# Antibody mutations at the surface of an ArnR1-like protein

The target is an ArnR1-like winged helix-turn-helix domain-containing protein from the TACK group.

Target sequence: MPVLRTLLGAHFRILKRLEKAGEDGVVASELIPSREARELVLGMLSSDGLIKRRKKFRGERVFITKKGLILLKSMGEEIVS

Starting antibody Fv: VH: QVQLVQSGAEVKKPGASVKVSCKASGYTFTDYYIHWVRQAPGQGLEWMGYINPFTGATKYNEKFRGKATMTSDTSASTAYMELSSLRSDDTAVYYCARLEGGLIPFAYWGQGTTVTVSS VL: DIVMTQSPSTLSASVGDRVTITCKASQDIDEFLAWYQQKPGKAPKLLISDASSLQSGVPSRFSGSGSGTEFTLTISSLQPDDFATYFCQQYYRSPFTFGQGTKLEIK

Computed backbone of the complex, before any changes:
């Protein structure tokens, strides 16, 4: 069973925001303000291949992957139904 | 072995339209955005926008909104850019390009398509 | 829009010279900067990403540095193959803008 079916609602909202951002991505601190929660959640999403993370001097930018887009589509269908 | 092969040169009159194609090979077409970049004669490069072939979503540089329309055909592994209401200052070489990874800049480029707009 | 300004616009140099090209951003772009080489009639070729990361297959005489708003491309010992036009590009935020280019010519 892939992680697709067990993703929390908060993770769904994060992936939706990243979908809208496309190739610009989203600054990690704007996505999840709490540093502790940010590292936990983004670490998990990255480990599952749902996002990519780019860390530089001015912080971190996050992007959705194709696997993340597939999960998002699957979760959207399930949530609506 | 990633390749982006573009359609041939076009000569058009003002007011016409042109559709440039960019055929991708050597990778899964829907895995990567296709970006479009133009270069007017003797000038620099301008980013025009991109399309996500998986979702069909597009983003345009505001300068080219209404001028350029980006589409793709996943069954043909081909991205398209249509330029409408052509003017002489639309004369340029148009490139399609793909990133190597998420944030990494354009590692793969098409050979370019020259569009000439003249009376 | 983030404006990228290159200097010089034209640079004359001889084989063996050390050359430096500068790129300035109108606002802080962190290290989200690339350098490209373009020869007449050809598509640009990516040389450097993330301000300083050399692309695979690019000779080690090319190097990049900088962060924030000021960046440099350096060629430590110019070779005949290096005479071309060089562009910087920011990818911090769309529109993903390019510098106007620096033409590197034989002296």
């Amino acid at each position: 069973m892939p992680v697709l079916r067990t993703l929390l609602g908060a993770h769904f909202r994060i992936l939706k925001r990243l979908e809208k951002a496309g190739e610009d991505g989203v600054v990690a601190s704007e996505l999840i303000p709490s540093r502790e929660a940010r590292e936990l959640v983004l670490g998990m999403l990255s480990s599952d291949g749902l996002i990519k993370r780019r860390k530089k001097f001015r912080g971190e930018r996050v992007f959705i992957t194709k696997k993340g887009l597939i999960l998002l589509k699957s979760m959207g269908e399930e949530i609506v139904s | 072995q990633v390749q982006l092969v573009q359609s041939g040169a076009e000569v058009k009159k003002p007011g016409a339209s042109v559709k440039v194609s960019c055929k991708a090979s050597g990778y899964t077409f829907t895995d990567y955005y296709i970006h479009w970049v133009r270069q007017a004669p003797g000038q620099g490069l301008e980013w025009m926008g991109y399309i996500n072939p998986f979702t069909g979503a597009t983003k345009y540089n505001e300068k080219f909104r209404g001028k350029a329309t980006m589409t793709s055909d996943t069954s043909a592994s081909t991205a398209y850019m249509e330029l409408s209401s052509l003017r002489s200052d639309d004369t340029a070489v148009y490139y399609c390009a793909r990133l190597e990874g998420g944030l990494i800049p354009f590692a793969y480029w098409g050979q370019g398509t020259t569009v000439t707009v003249s009376s | 829009d983030i404006v990228m300004t290159q200097s010089p616009s034209t640079l004359s140099a001889s084989v063996g010279d050390r050359v430096t090209i500068t790129c300035k951003a109108s606002q802080d772009i962190d290290e989200f900067l690339a350098w490209y080489q373009q020869k007449p009639g050809k598509a640009p070729k990516l040389l450097i990403s993330d301000a300083s990361s050399l692309q695979s297959g690019v000779p080690s005489r090319f190097s990049g540095s900088g962060s924030g708003t000021e960046f440099t491309l350096t060629i430590s010992s110019l070779q005949p193959d290096d005479f071309a036009t060089y562009f910087c590009q920011q990818y911090y935020r769309s529109p993903f803008t390019f510098g106007q280019g620096t033409k590197l010519e034989i002296k």

Every structure and effect on binding described here comes from computation, not experiment. Numbering is sequential along each chain; HC and LC mark heavy- and light-chain residues, and unprefixed residues belong to the target.

## Heavy-chain aromatic contacts

The first variant carries HC F54→V in CDR-H2, where phenylalanine rests against K66, L69 and I70 on a target helix. Predicted affinity is far lower than for the starting design, which remains the reference, the best design so far. Valine probably cannot cover this nonpolar patch, though the variant cannot be placed reliably enough to tell.

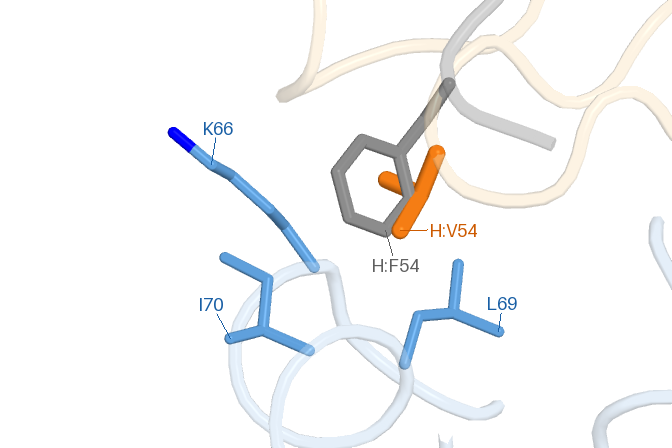
HC F54→V beside K66, L69 and I70, with the old side chain gray, the new one orange and target residues blue. In every panel, a dashed line is a polar contact in that particular model; a bond that most other predictions lack is treated as absent in the text.

HC Y33→L replaces a CDR-H1 ring that lies against G22 and E23. The mutation is predicted to destabilize the complex greatly. The modelled binding geometry is uncertain, but a flat ring may suit this glycine-containing loop better than a branched side chain.

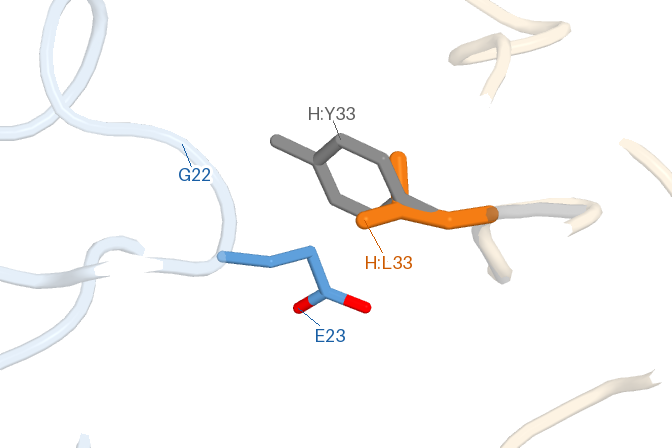
HC Y33→L near G22 and E23, with the variant superimposed on the reference pose.

## Around E23, D24 and the neighboring arginines

In CDR-L3, LC F96→Y adds a hydroxyl to a ring that touches E23 and D24. Predicted affinity is higher, and this variant becomes the reference. Tyrosine hydrogen-bonds to D24, which plausibly suits the carboxylate better than a purely nonpolar neighbor.

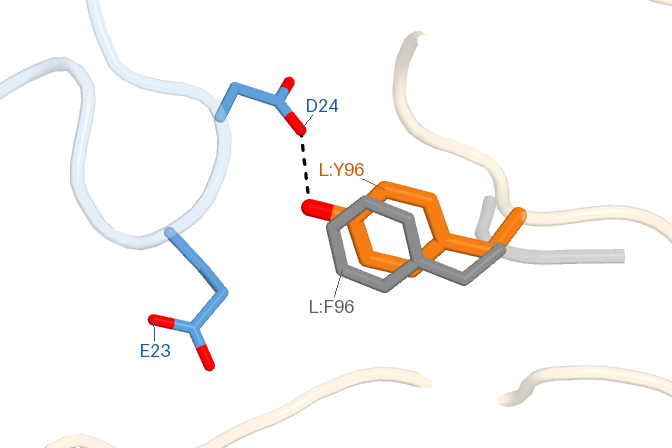
LC F96→Y beside E23 and D24.

LC Y92→P alters a residue whose backbone hydrogen-bonds to R61. This variant has lower predicted affinity. Proline touches R61 but loses the bond, perhaps because its ring constrains the loop.

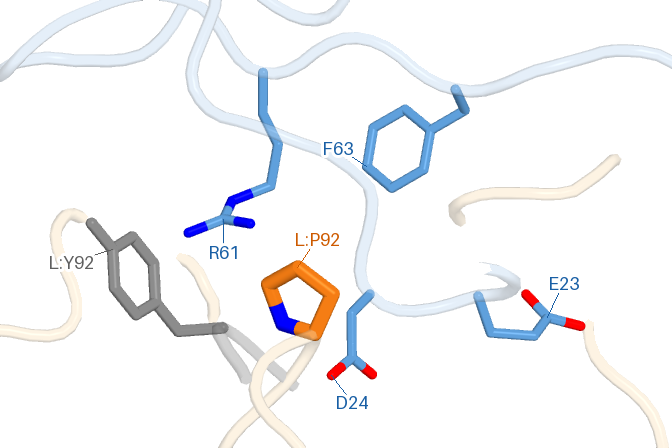
LC Y92→P near R61 and F63, with the reference superimposed on the variant's pose.

HC L99→K/I104→S changes two CDR-H3 residues: leucine lies against E23, and isoleucine grazes R54. The pair is predicted to stabilize the complex, and both mutations enter the reference. The new side chains only brush those same partners, while LC D30 gains packing against K56 and HC H35 loses packing against E23. These contacts do not clearly explain the gain, and neither mutation can be credited alone.

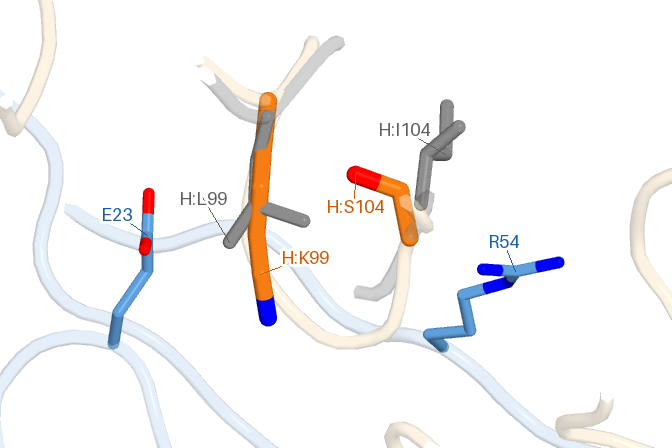
HC L99→K/I104→S with E23 and R54.

HC H35→R replaces a CDR-H1 histidine that hydrogen-bonds to E23. Predicted affinity is much lower, even though arginine and HC K99 both form salt bridges with E23. The longer, charged side chain may crowd the site or be costly to bury near the lysine.

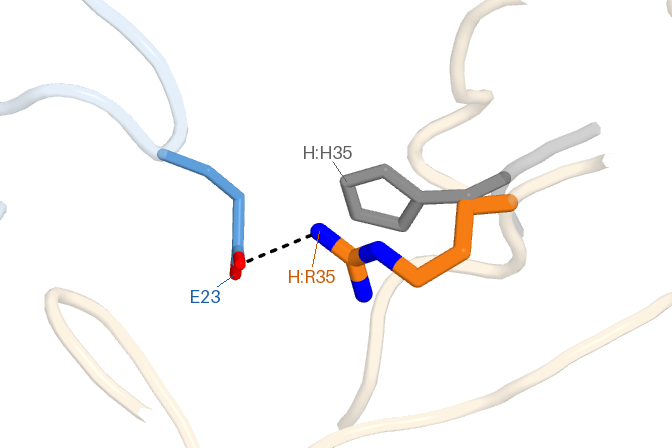
HC H35→R beside E23.

HC L103→Y enlarges a CDR-H3 residue that contacts R54, R61 and F63 on the target's strands and hydrogen-bonds to R54 through its backbone. Strong destabilization is predicted. Tyrosine keeps these contacts and adds a hydrogen bond to R61, but LC F32 loses its packing against R54. The ring's bulk may disturb the surrounding fit.

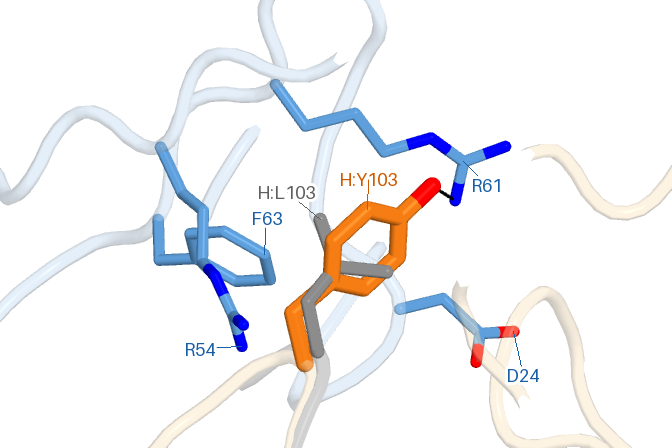
HC L103→Y among D24, R54, R61 and F63.

LC R93→Q removes a positive charge close to the similarly charged R61. Predicted affinity is essentially unchanged, and the reference keeps arginine. Glutamine makes only glancing contact with D24, and any repulsion it relieves appears to matter little.

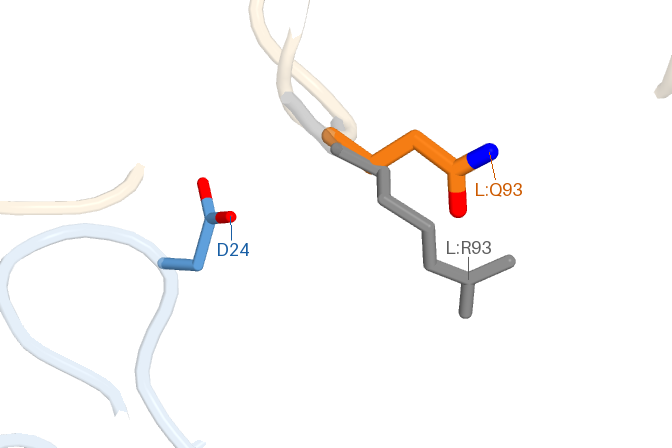
LC R93→Q near D24.

LC S94→Y replaces a serine that hydrogen-bonds to D24 through both backbone and side chain. The mutation is predicted to destabilize the complex. Tyrosine also bonds to D24, and HC K99 gains salt bridges to E23 and D24. However, the HC K59 salt bridge to D24 and the HC Y50 bond to the E23 backbone disappear, suggesting that the large ring disrupts an existing network.

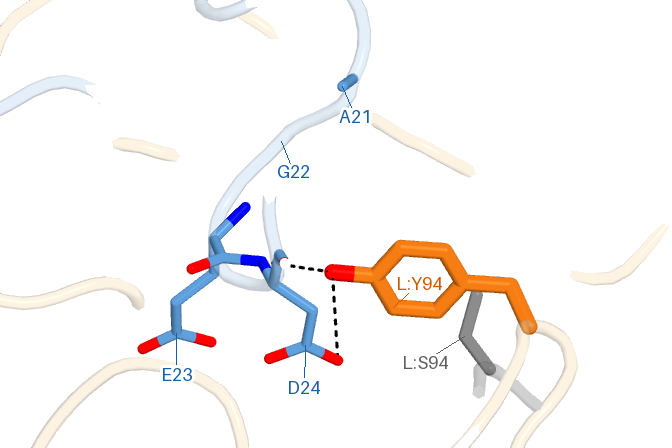
LC S94→Y alongside A21, G22, E23 and D24.

## The CDR3 loops and the target's strands

HC L103→D/LC Y92→N changes both the leucine covering R54, R61 and F63 and the tyrosine whose backbone bonds to R61. Predicted affinity is far lower. Asparagine adds a side-chain hydrogen bond to R61, but aspartate loses the R61 contact and the backbone bond to R54. Loss of nonpolar surface is a plausible cause, although the two effects cannot be separated.

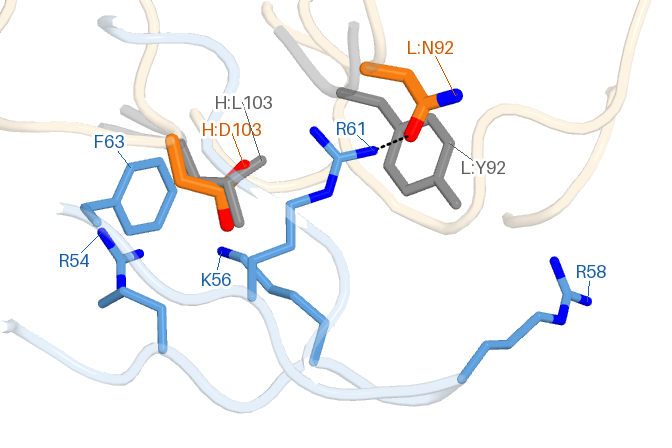
HC L103→D/LC Y92→N with R54, K56, R58, R61 and F63.

HC E100→M/L103→N replaces the same leucine together with a glutamate that has no consistent target partner. The combination is predicted to destabilize the complex severely. Methionine likewise finds no partner, while asparagine keeps the backbone bond to R54 but packs only against F63. A polar side chain may cover the strands poorly, though methionine could also affect the loop.

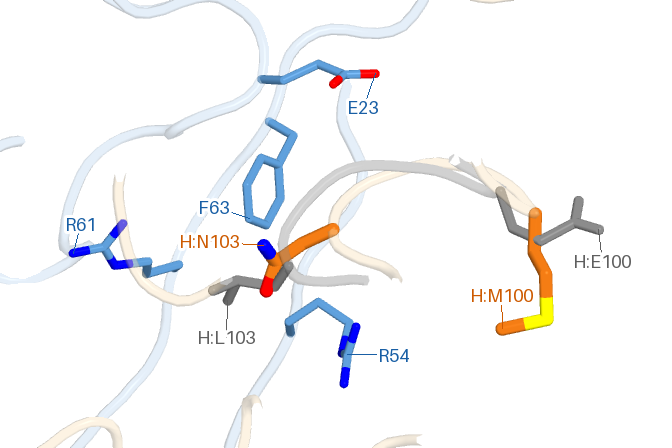
HC E100→M/L103→N with E23, R54, R61 and F63.

In HC A57→S/L103→D, the leucine on the strands changes along with a CDR-H2 alanine that lacks lasting target contact. Predicted affinity is lower. Serine makes no lasting contact either; aspartate forms a salt bridge with R54 but again loses the backbone bond and R61 packing. Charge pairing seems a poor substitute for leucine's fit, though aspartate is never tested alone.

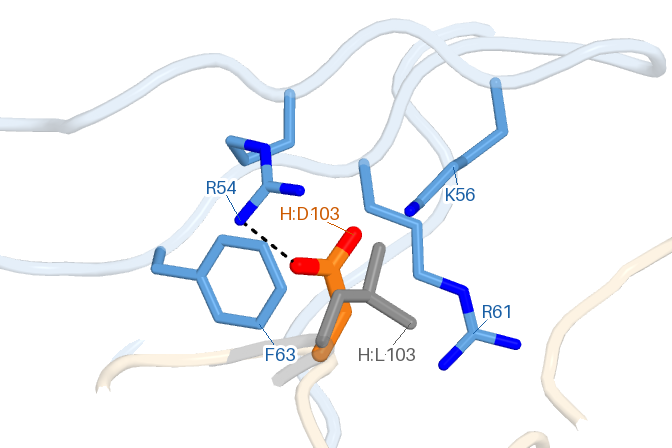
HC L103→D among R54, K56, R61 and F63.

LC R93→K exchanges the arginine near R61 for another positive residue. Predicted affinity stays about level, so the reference stands. Like glutamine, lysine merely brushes D24, suggesting that this side chain contributes little.

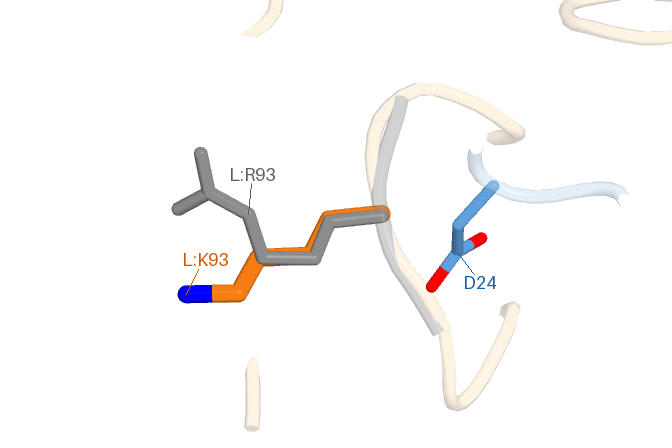
LC R93→K near D24.

LC Y91→R replaces a CDR-L3 tyrosine in marginal contact with R54. The result is lower predicted affinity. Arginine has no persistent target contact, and HC L103 loses its backbone bond to R54. Tyrosine may support CDR-H3, or added positive charge may be unwelcome near this basic surface.

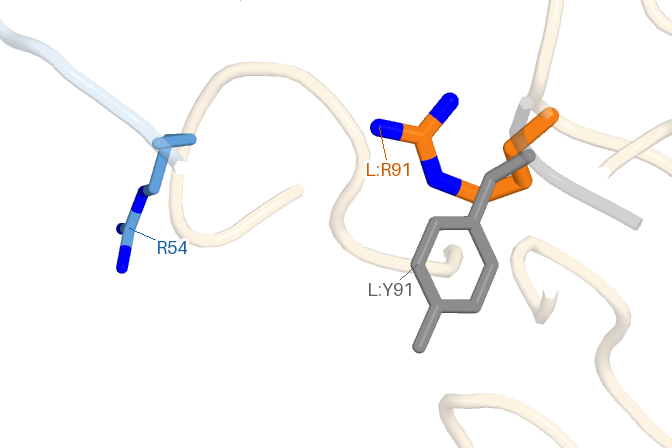
LC Y91→R near R54.

## Contacts with K66 and K56

HC T30→I/F54→Y changes a threonine hydrogen-bonded to K66 and the phenylalanine lying across K66, L69 and I70. Together they are predicted to destabilize the complex. Isoleucine touches K66 without a hydrogen bond, and tyrosine retains packing against L69 and I70 but not K66. Either loss could be responsible.

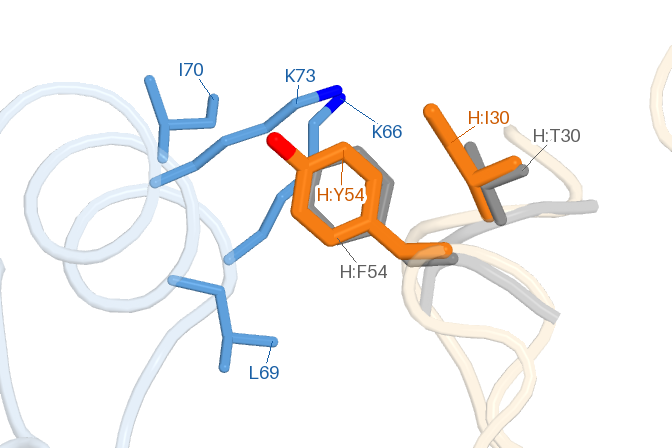
HC T30→I/F54→Y beside K66, L69, I70 and K73.

In CDR-L1, LC F32→N replaces a ring resting against R54 and K56. Predicted affinity is higher, making this variant the reference. Asparagine hydrogen-bonds to K56, HC L103 gains packing and a backbone bond to K56, and the HC G102 backbone bonds to R54. The smaller polar residue may let CDR-H3 settle against the strands, outweighing losses that include the LC E31 salt bridge to K56.

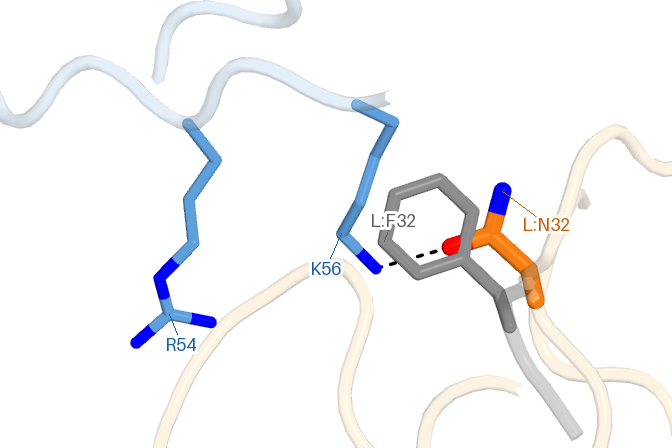
LC F32→N with R54 and K56.

## The whole interface

The best design combines HC L99→K/I104→S with LC F32→N/F96→Y. Its predicted affinity is far higher than that of the starting design, and its interface is modelled with confidence.

Final sequence: VH: QVQLVQSGAEVKKPGASVKVSCKASGYTFTDYYIHWVRQAPGQGLEWMGYINPFTGATKYNEKFRGKATMTSDTSASTAYMELSSLRSDDTAVYYCARKEGGLSPFAYWGQGTTVTVSS VL: DIVMTQSPSTLSASVGDRVTITCKASQDIDENLAWYQQKPGKAPKLLISDASSLQSGVPSRFSGSGSGTEFTLTISSLQPDDFATYFCQQYYRSPYTFGQGTKLEIK

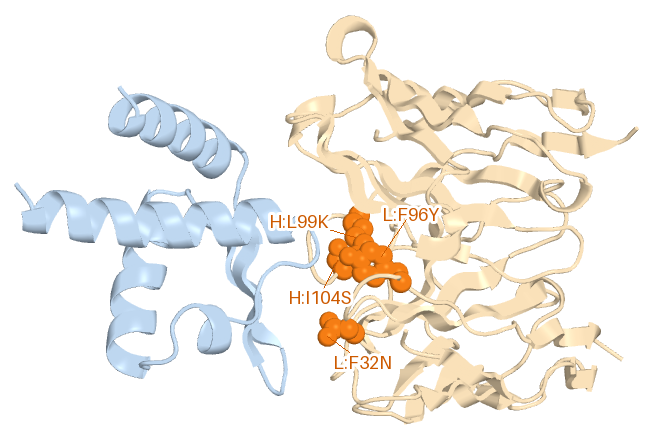
The final complex, with the target pale blue, the binder pale orange and side chains that differ from the start as orange spheres.

The predictions favor aromatic rings at HC F54, against the K66–I70 helix, and HC Y33, against G22 and E23. On the strands they favor a medium-sized nonpolar side chain, HC L103, with the small polar LC N32 bonding to K56. Acidic light-chain residues pair with K56 and R58 in the model, although no variant tests them.

At E23 and D24, the favored partners are the hydrogen-bonding HC H35, LC S94 and LC Y96. HC K99 and HC S104 are supported only as a pair, while LC R93 tolerates glutamine or lysine.

The predictions argue against arginine at HC 35 or LC 91, proline at LC 92, and a bulky ring at HC 103 or LC 94. Short polar residues at HC 103 also fare poorly, though only paired mutations test them. On this target, an added salt bridge or hydrogen bond is expected to help only when the side chain also fits its surroundings.